A binder for the EfeO-type cupredoxin-like domain-containing protein from Hydrogenophaga faced a problem of mixed chemistry. The site was a stretch of strands and loops on which clustered carboxylates lay near both basic and nonpolar side chains. Covering such a surface buries hydrocarbon, which is favorable, but it also strips water from charges, which is costly.

The target sequence was: MGSALGLAQADGMPTYRLTAREGRFEPAELVVPKGLKFRLEITNAGPDPVEFESLELRKEKVLAPGVTSSLVFRPLDAGRYRFFDDFHQTTGQGAIVAR

The starting binder was a nanobody of 116 residues: QVQLQESGGGLVQAGGSLRLSCVASGRISDPDYMVWFRQAPGKERKFVAAIFSGGIYYAESVKGRFTISRDNAKNTVHLQMNSLKPEDTAVYYCHSKDRLSWEYYWGKGTQVTVSS

Predicted starting complex, target first:
């Protein structure tokens, strides 16, 4: 299994990190274990607003420049779940891959 | 069904000003999500300015020159563009989404041309 181990927070939930920079998400493809609840910490390292939005997962967060915020996700079945940044629609594309 | 209509574009000399308006018709359950984009010839459409419930935001290239505002009595958003430069030449698009229905709306655009 090639997924990265999420870092636990004080509540024991695995936490994965996503950074928005220069209109792109890093990493663009985030691997998480299927079947486990998890937290995604998203940092906007750029000067523009950024949005994390996934239609498939019904999740949305708008981040001002320099802000870090988090979202909690239900356990996911194996699959690829796309997300995008409405403020940088061409470059700000990515996916969560549960496996 | 929501329609967005931009107006106020035109030809202006560098250093001049224009005021764009975007009128939304139909039902928008979150009227505080209005974004201006622009697309220069041969370029990708790029963020300019936004107003949403968490605040007002600008692209770095327009900060201090452009001001976004909304008429609370109407579904209209304005973009006041001052100190215009030739590089501001583009089609300007109004964009919104209904965050309850997850539907996205785009206007047809209004041309802004800044001559040197």

Residues are numbered sequentially along each chain, not by an antibody scheme. All structures and outcomes came from computation, and none from experiment.

In the starting model, the binder's Y33 in CDR1 and its H95, K97, R99 and Y104 in CDR3 addressed the target's acidic cluster of E51, E53, E60 and D86. Binder V35, F37, F47 and A50 surrounded target F87, while F52 and Y57 in CDR2 covered target P49, V62 and A64. This nanobody was the first working design, the best so far, from which each new design was made and against which it was judged.

Given A to N at position 50, H to N at position 95 and Y to I at position 104, the first design was expected to fall far short of the working design in binding. The old side chains had met target F87, D86, E53 and F84. The variant could not be placed reliably on the target, so its contacts were unknown.

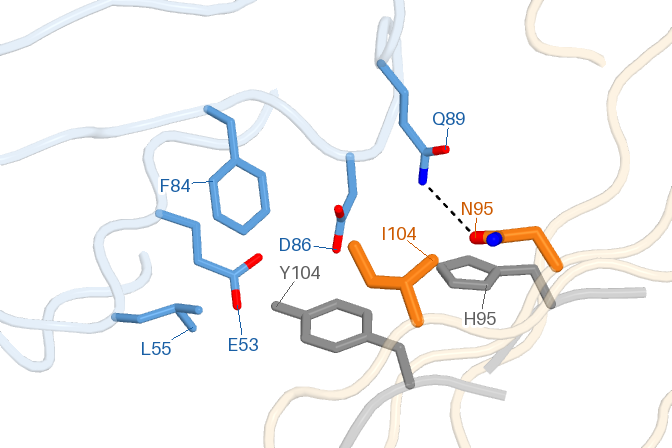
Y to I at position 104 and H to N at position 95, with old side chains gray, new ones orange, and target residues, including E53, F84 and D86, blue. Here and below, any dashes link polar atoms that lie close in one sampled model; the text counts only contacts that most of the models share.

When K to H at position 97 and W to F at position 102 were put into the binder, predicted affinity rose. H97 exchanged the lysine's salt bridges for a hydrogen bond to target E53 and packing against target E60. F102 kept the tryptophan's contacts with target E53, L55 and R58 and added E60. A closer fit may have repaid the lost ion pairs. This became the working design.

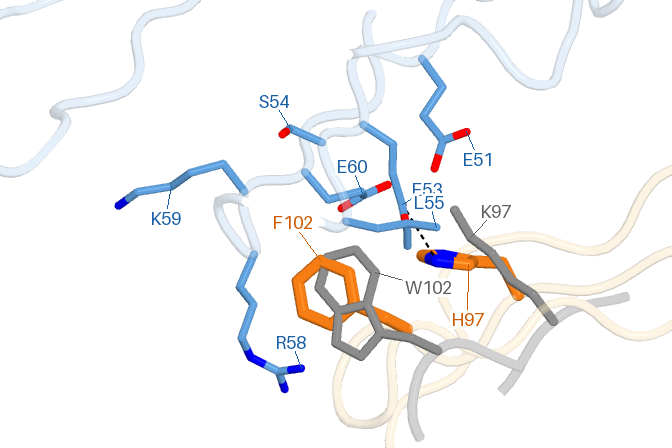
W to F at position 102 and K to H at position 97, among target E53, L55, R58 and E60.

Relative to the working design, a variant with G to E at position 54 and H to F at position 97 was predicted to bind far worse. Binder E54 only grazed target V62, and F97 lay against target E53 without the histidine's hydrogen bond. Adding an acid while removing a polar partner probably suited the acidic surface poorly.

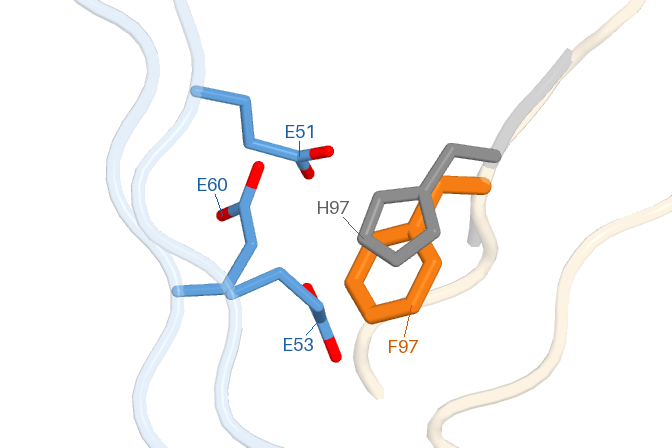
H to F at position 97, beside target E51, E53 and E60.

When D to S at position 32, Y to L at position 33 and F to V at position 102 were applied, modelled binding weakened greatly. No dependable pose emerged. Y33 had hydrogen-bonded to target E51 and D86, and F102 had covered target L55 and R58, roles that smaller aliphatic groups perhaps could not fill.

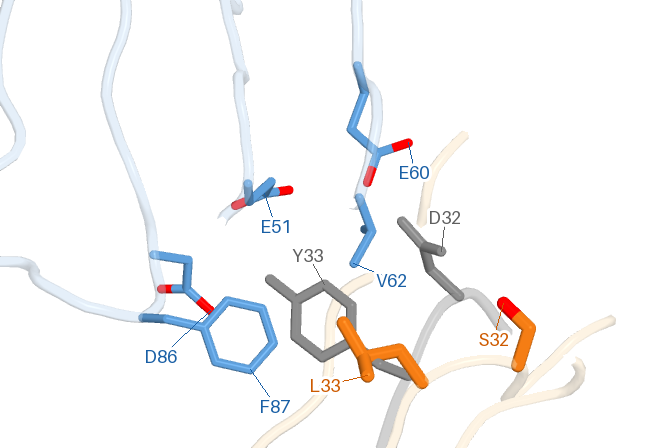
Y to L at position 33 and D to S at position 32, laid onto the earlier pose near target E51, E60 and D86.

Together, D to N at position 32, L to A at position 100 and Y to S at position 104 rendered the binder less potent in prediction. N32 turned a like-charge approach to target E60 into a hydrogen bond, and position 100 stayed marginal. S104 bonded to target D86 but lacked the ring that had lain on target E53 and F84, a loss that may have outweighed the relief.

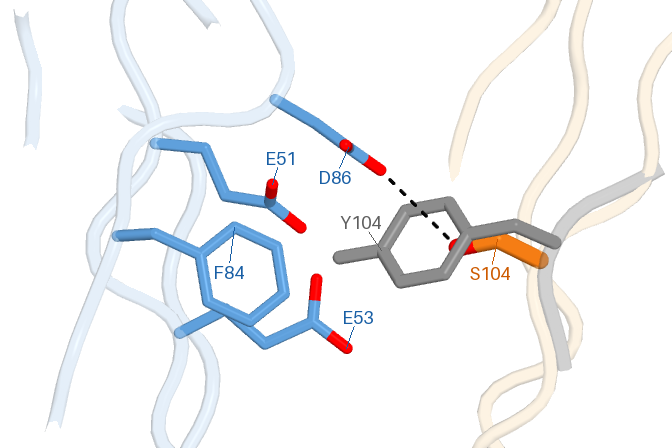
Y to S at position 104, facing target E51, E53, F84 and D86.

Given Y to N at position 33 and Y to F at position 57, the next design was expected to bind far more weakly. Its placement was uncertain. Asparagine was plausibly too short to span target E51, V62, D86 and F87 as tyrosine had, though the hydroxyl removed near target P49 could also have mattered.

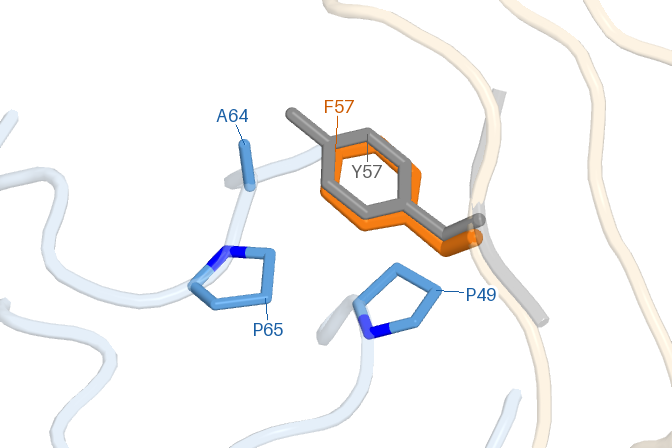
Y to F at position 57, beside target P49, A64 and P65.

When Y to R at position 33, H to F at position 97 and F to W at position 102 were introduced, predicted affinity roughly held. R33 formed salt bridges with target E51 and E60, and W102 bonded to the backbone of target L55. These gains may have offset the hydrogen bonds lost to target D86 and E53. The working design stayed as it was.

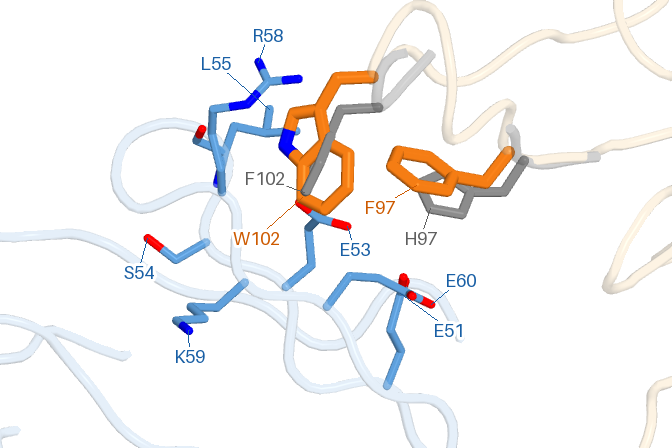
F to W at position 102 and H to F at position 97, among target E53, L55, R58 and E60.

Relative to the working design, a variant with D to P at position 32, F to Y at position 52 and F to L at position 102 was computed to bind about equally. Proline removed an acid from beside target E51 and E60. That perhaps compensated for thinner packing, since Y52 kept only target V62 and L102 merely brushed target R58. The replacements were not retained.

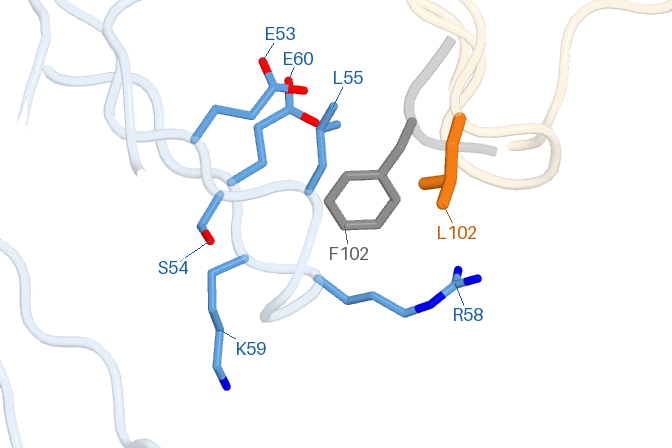
F to L at position 102, near target L55, R58 and E60.

When V to A at position 35 and Y to D at position 104 were applied, binding was expected to weaken sharply. The model gave no trustworthy pose. In the earlier geometry, alanine would have offered less surface to target F87, and aspartate would have brought negative charge toward target E53 and D86.

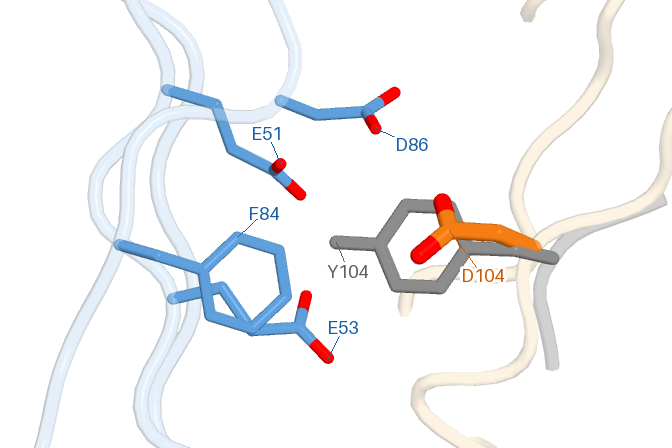
Y to D at position 104, laid onto the earlier pose near target E51, E53, F84 and D86.

The combination of Y to R at position 33, H to F at position 97 and Y to K at position 104 raised the binder's predicted potency. Where the tyrosines had offered hydrogen bonds, R33 formed salt bridges with target E51 and E60, and K104 with target E53 and D86. F97 lost the histidine's hydrogen bond but still rested on target E60. Long, flexible cations apparently suited the acidic cluster, although no replacement was tested alone. This became the working design.

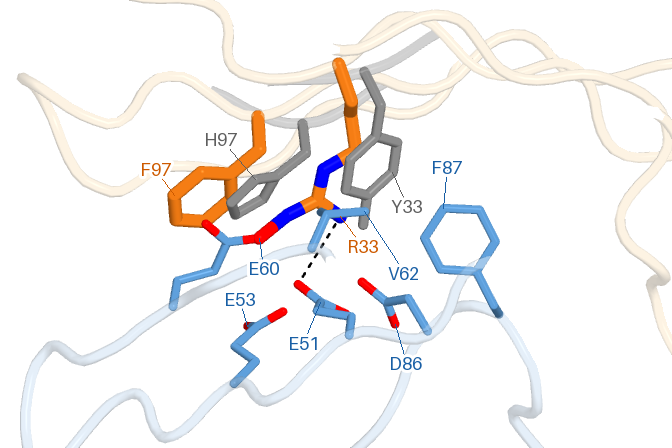
Y to R at position 33 and H to F at position 97, facing target E51, E53, E60 and V62.

Given D to Y at position 32, F to K at position 52 and K to L at position 104, the variant was expected to trail the working design by a wide margin. The pose shifted, and position 52 left the nonpolar patch around target V62 to pair with target E51, E53 and D86. Meanwhile, L104 could form no salt bridges, R33 lost target E51, and Y32 found no lasting partner. The new ion pairs seemingly came at the expense of established ones.

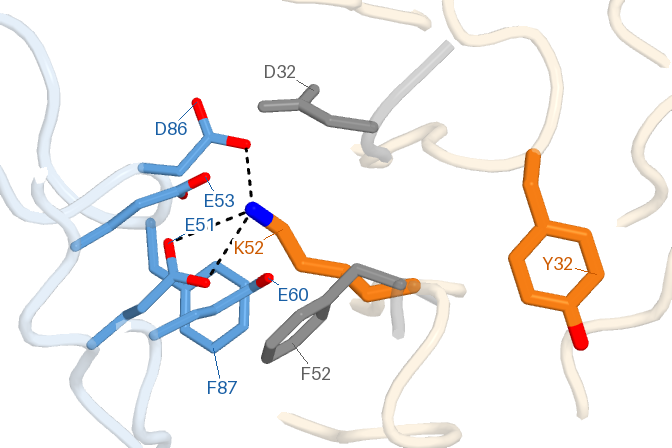
F to K at position 52 and D to Y at position 32, with the old binder laid onto the new pose near target E51, E53 and D86.

When S to D at position 53 and G to E at position 54 went into the binder, computed affinity fell. The old residues had scarcely engaged the target, and neither acid made a steady contact. Small losses elsewhere, at target D86 and L63, gave no clear explanation.

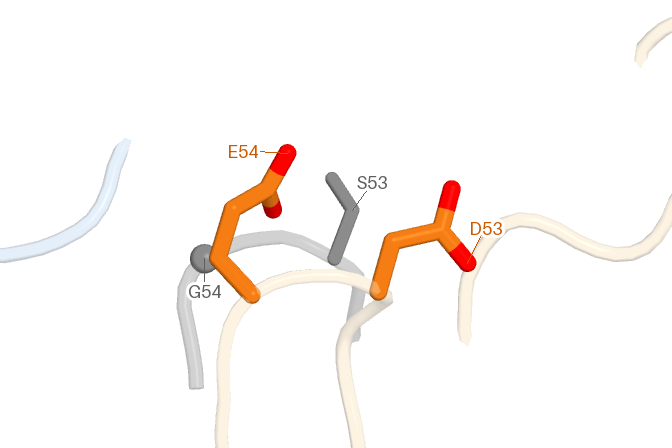
G to E at position 54 and S to D at position 53, with no target residue near enough to draw.

Relative to the working design, a variant with R to Y at position 33, H to R at position 95 and K to R at position 104 was predicted to bind worse. R95 paired with target D86, and R104 preserved the lysine's salt bridges, but Y33 gave up those to target E51 and E60. The location of positive charge therefore seemed to matter, and not just its amount.

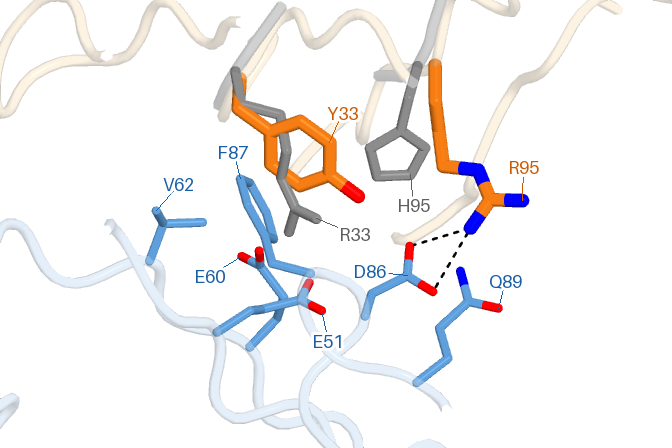
R to Y at position 33 and H to R at position 95, near target E51, E60, D86 and F87.

When F to Y at position 52, F to H at position 97 and S to N at position 101 were applied, modelled binding weakened greatly. H97 regained a hydrogen bond to target E53, but Y52 lost target P49, L63 and A64, and N101 lost a faint contact with target R58. The cost could not be assigned to any one replacement.

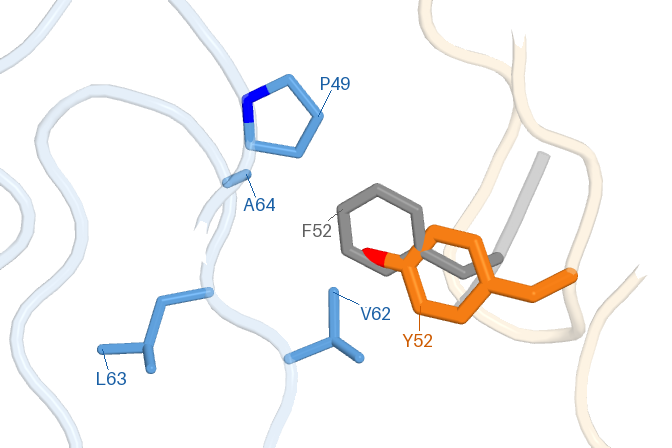
F to Y at position 52, beside target P49, V62, L63 and A64.

The pairing of R to M at position 33 with Y to I at position 57 rendered the binder less potent in the model. I57 touched the same target residues as the tyrosine, P49, A64 and P65. M33 lay against target V62 and F87 but had no charge to offer target E51 and E60, which was the likelier cause.

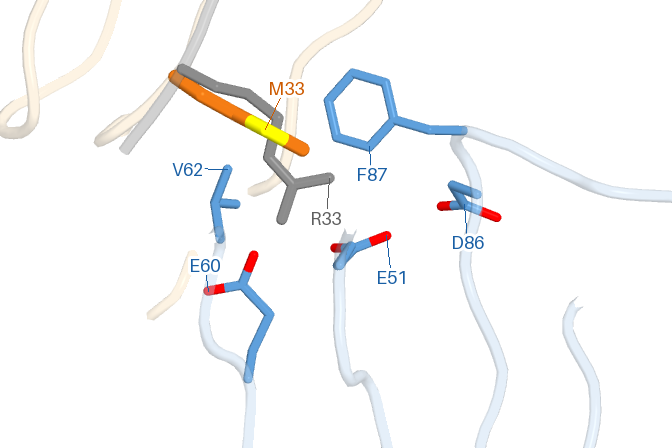
R to M at position 33, among target E51, E60, V62 and F87.

Given F to H at position 97 and S to N at position 101, this time with F52 intact, the design was expected to fall far short in binding. H97 lay on target E60 as phenylalanine had, N101 made no lasting contact, and R33 slipped off target V62. This pair was thus enough for a large loss, although such modest contact changes did not explain its size.

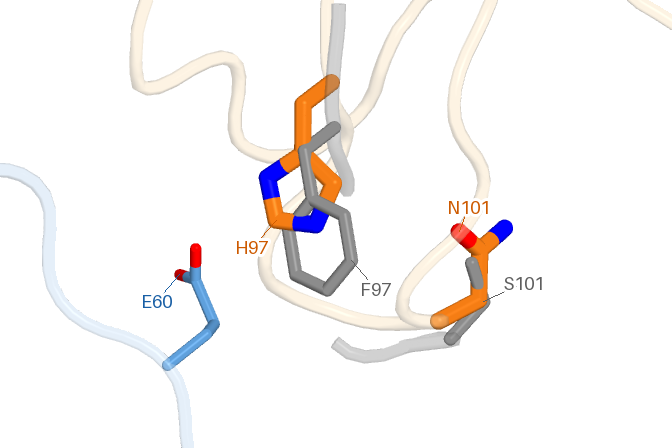
F to H at position 97 and S to N at position 101, with target E60.

When Y to H at position 57, F to L at position 97 and F to S at position 102 were put in, predicted affinity dropped steeply. H57 lost target A64, while L97 still reached target E60. S102 abandoned the ring's whole footprint on target L55, R58, K59 and E60, plausibly the heaviest cost.

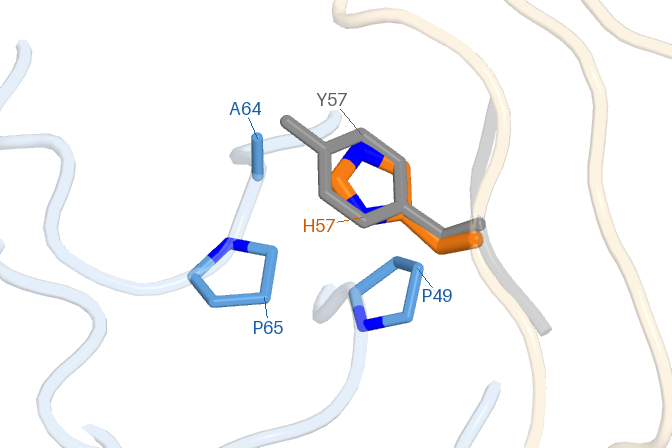
Y to H at position 57, beside target P49, A64 and P65.

Relative to the working design, a variant with Y to S at position 57, F to M at position 97 and F to S at position 102 was computed to bind far worse. M97 stayed on target E60, but S57 retained only target P49, and S102 was again disengaged. Serine was probably too small to cover either flank of the site.

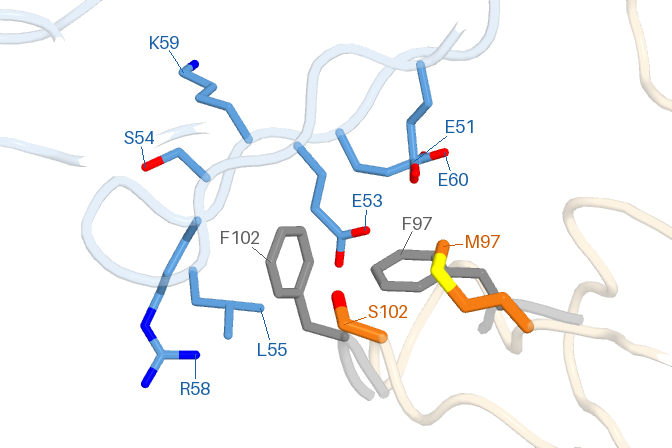
F to S at position 102 and F to M at position 97, near target L55, R58, K59 and E60.

When S to F at position 29, F to D at position 52 and G to E at position 54 were applied, binding was predicted to strengthen. Where glycine had only brushed target A64, E54 formed a salt bridge with target K61. D52 surrendered most of the phenylalanine's packing, and F29 made no steady contact. Elsewhere, Y57 reached target V62, and the binder's own E60 met target P47 and D48. Since E54 had found no such partner in earlier designs, its bridge probably depended on the accompanying changes. These replacements were kept.

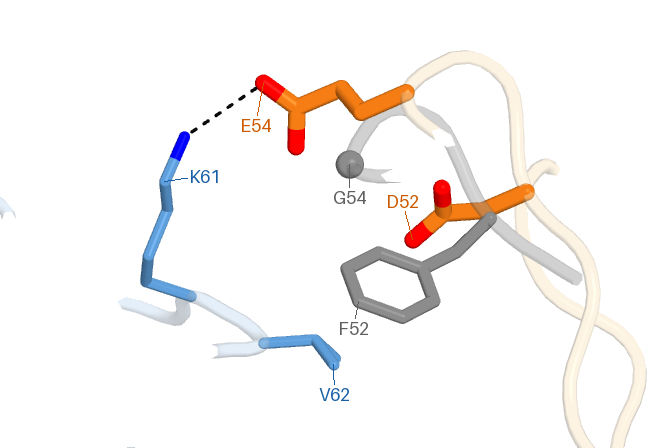
F to D at position 52 and G to E at position 54, with the old binder laid onto the new pose near target K61 and V62.

That last design was the best overall, with a confidently modelled interface and predicted binding far better than at the start. It carried F29, R33, D52, E54, F97, F102 and K104.

Its sequence was: QVQLQESGGGLVQAGGSLRLSCVASGRIFDPDRMVWFRQAPGKERKFVAAIDSEGIYYAESVKGRFTISRDNAKNTVHLQMNSLKPEDTAVYYCHSFDRLSFEKYWGKGTQVTVSS

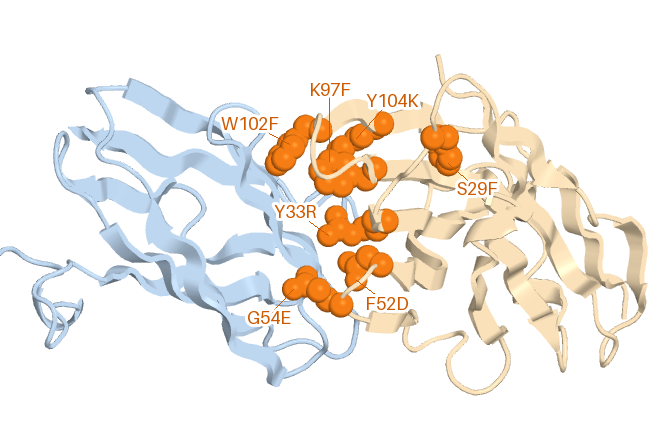
The final complex, with the target pale blue, the binder pale orange, and side chains that differ from the start as orange spheres.

The predictions favored long cations at binder positions 33 and 104, arginine and lysine, facing the target's acidic cluster. Alongside them, phenylalanine was preferred at position 97, although histidine had served while both were tyrosines. Around this charged center, the favored designs kept an aromatic ring at position 102 against target L55 and R58, tyrosine at position 57 over target P49 and A64, and binder V35, F37 and F47 around target F87. Glutamate at position 54 accompanied a gain only when it reached target K61.

The predictions disfavored an acidic, aliphatic or very small residue at position 104, leucine, asparagine or methionine at position 33, serine or valine at position 102, and lysine at position 52. Because the replacements always came in groups, these preferences were inferred from combinations, and the best combination paired the target's charges while keeping its nonpolar flanks covered.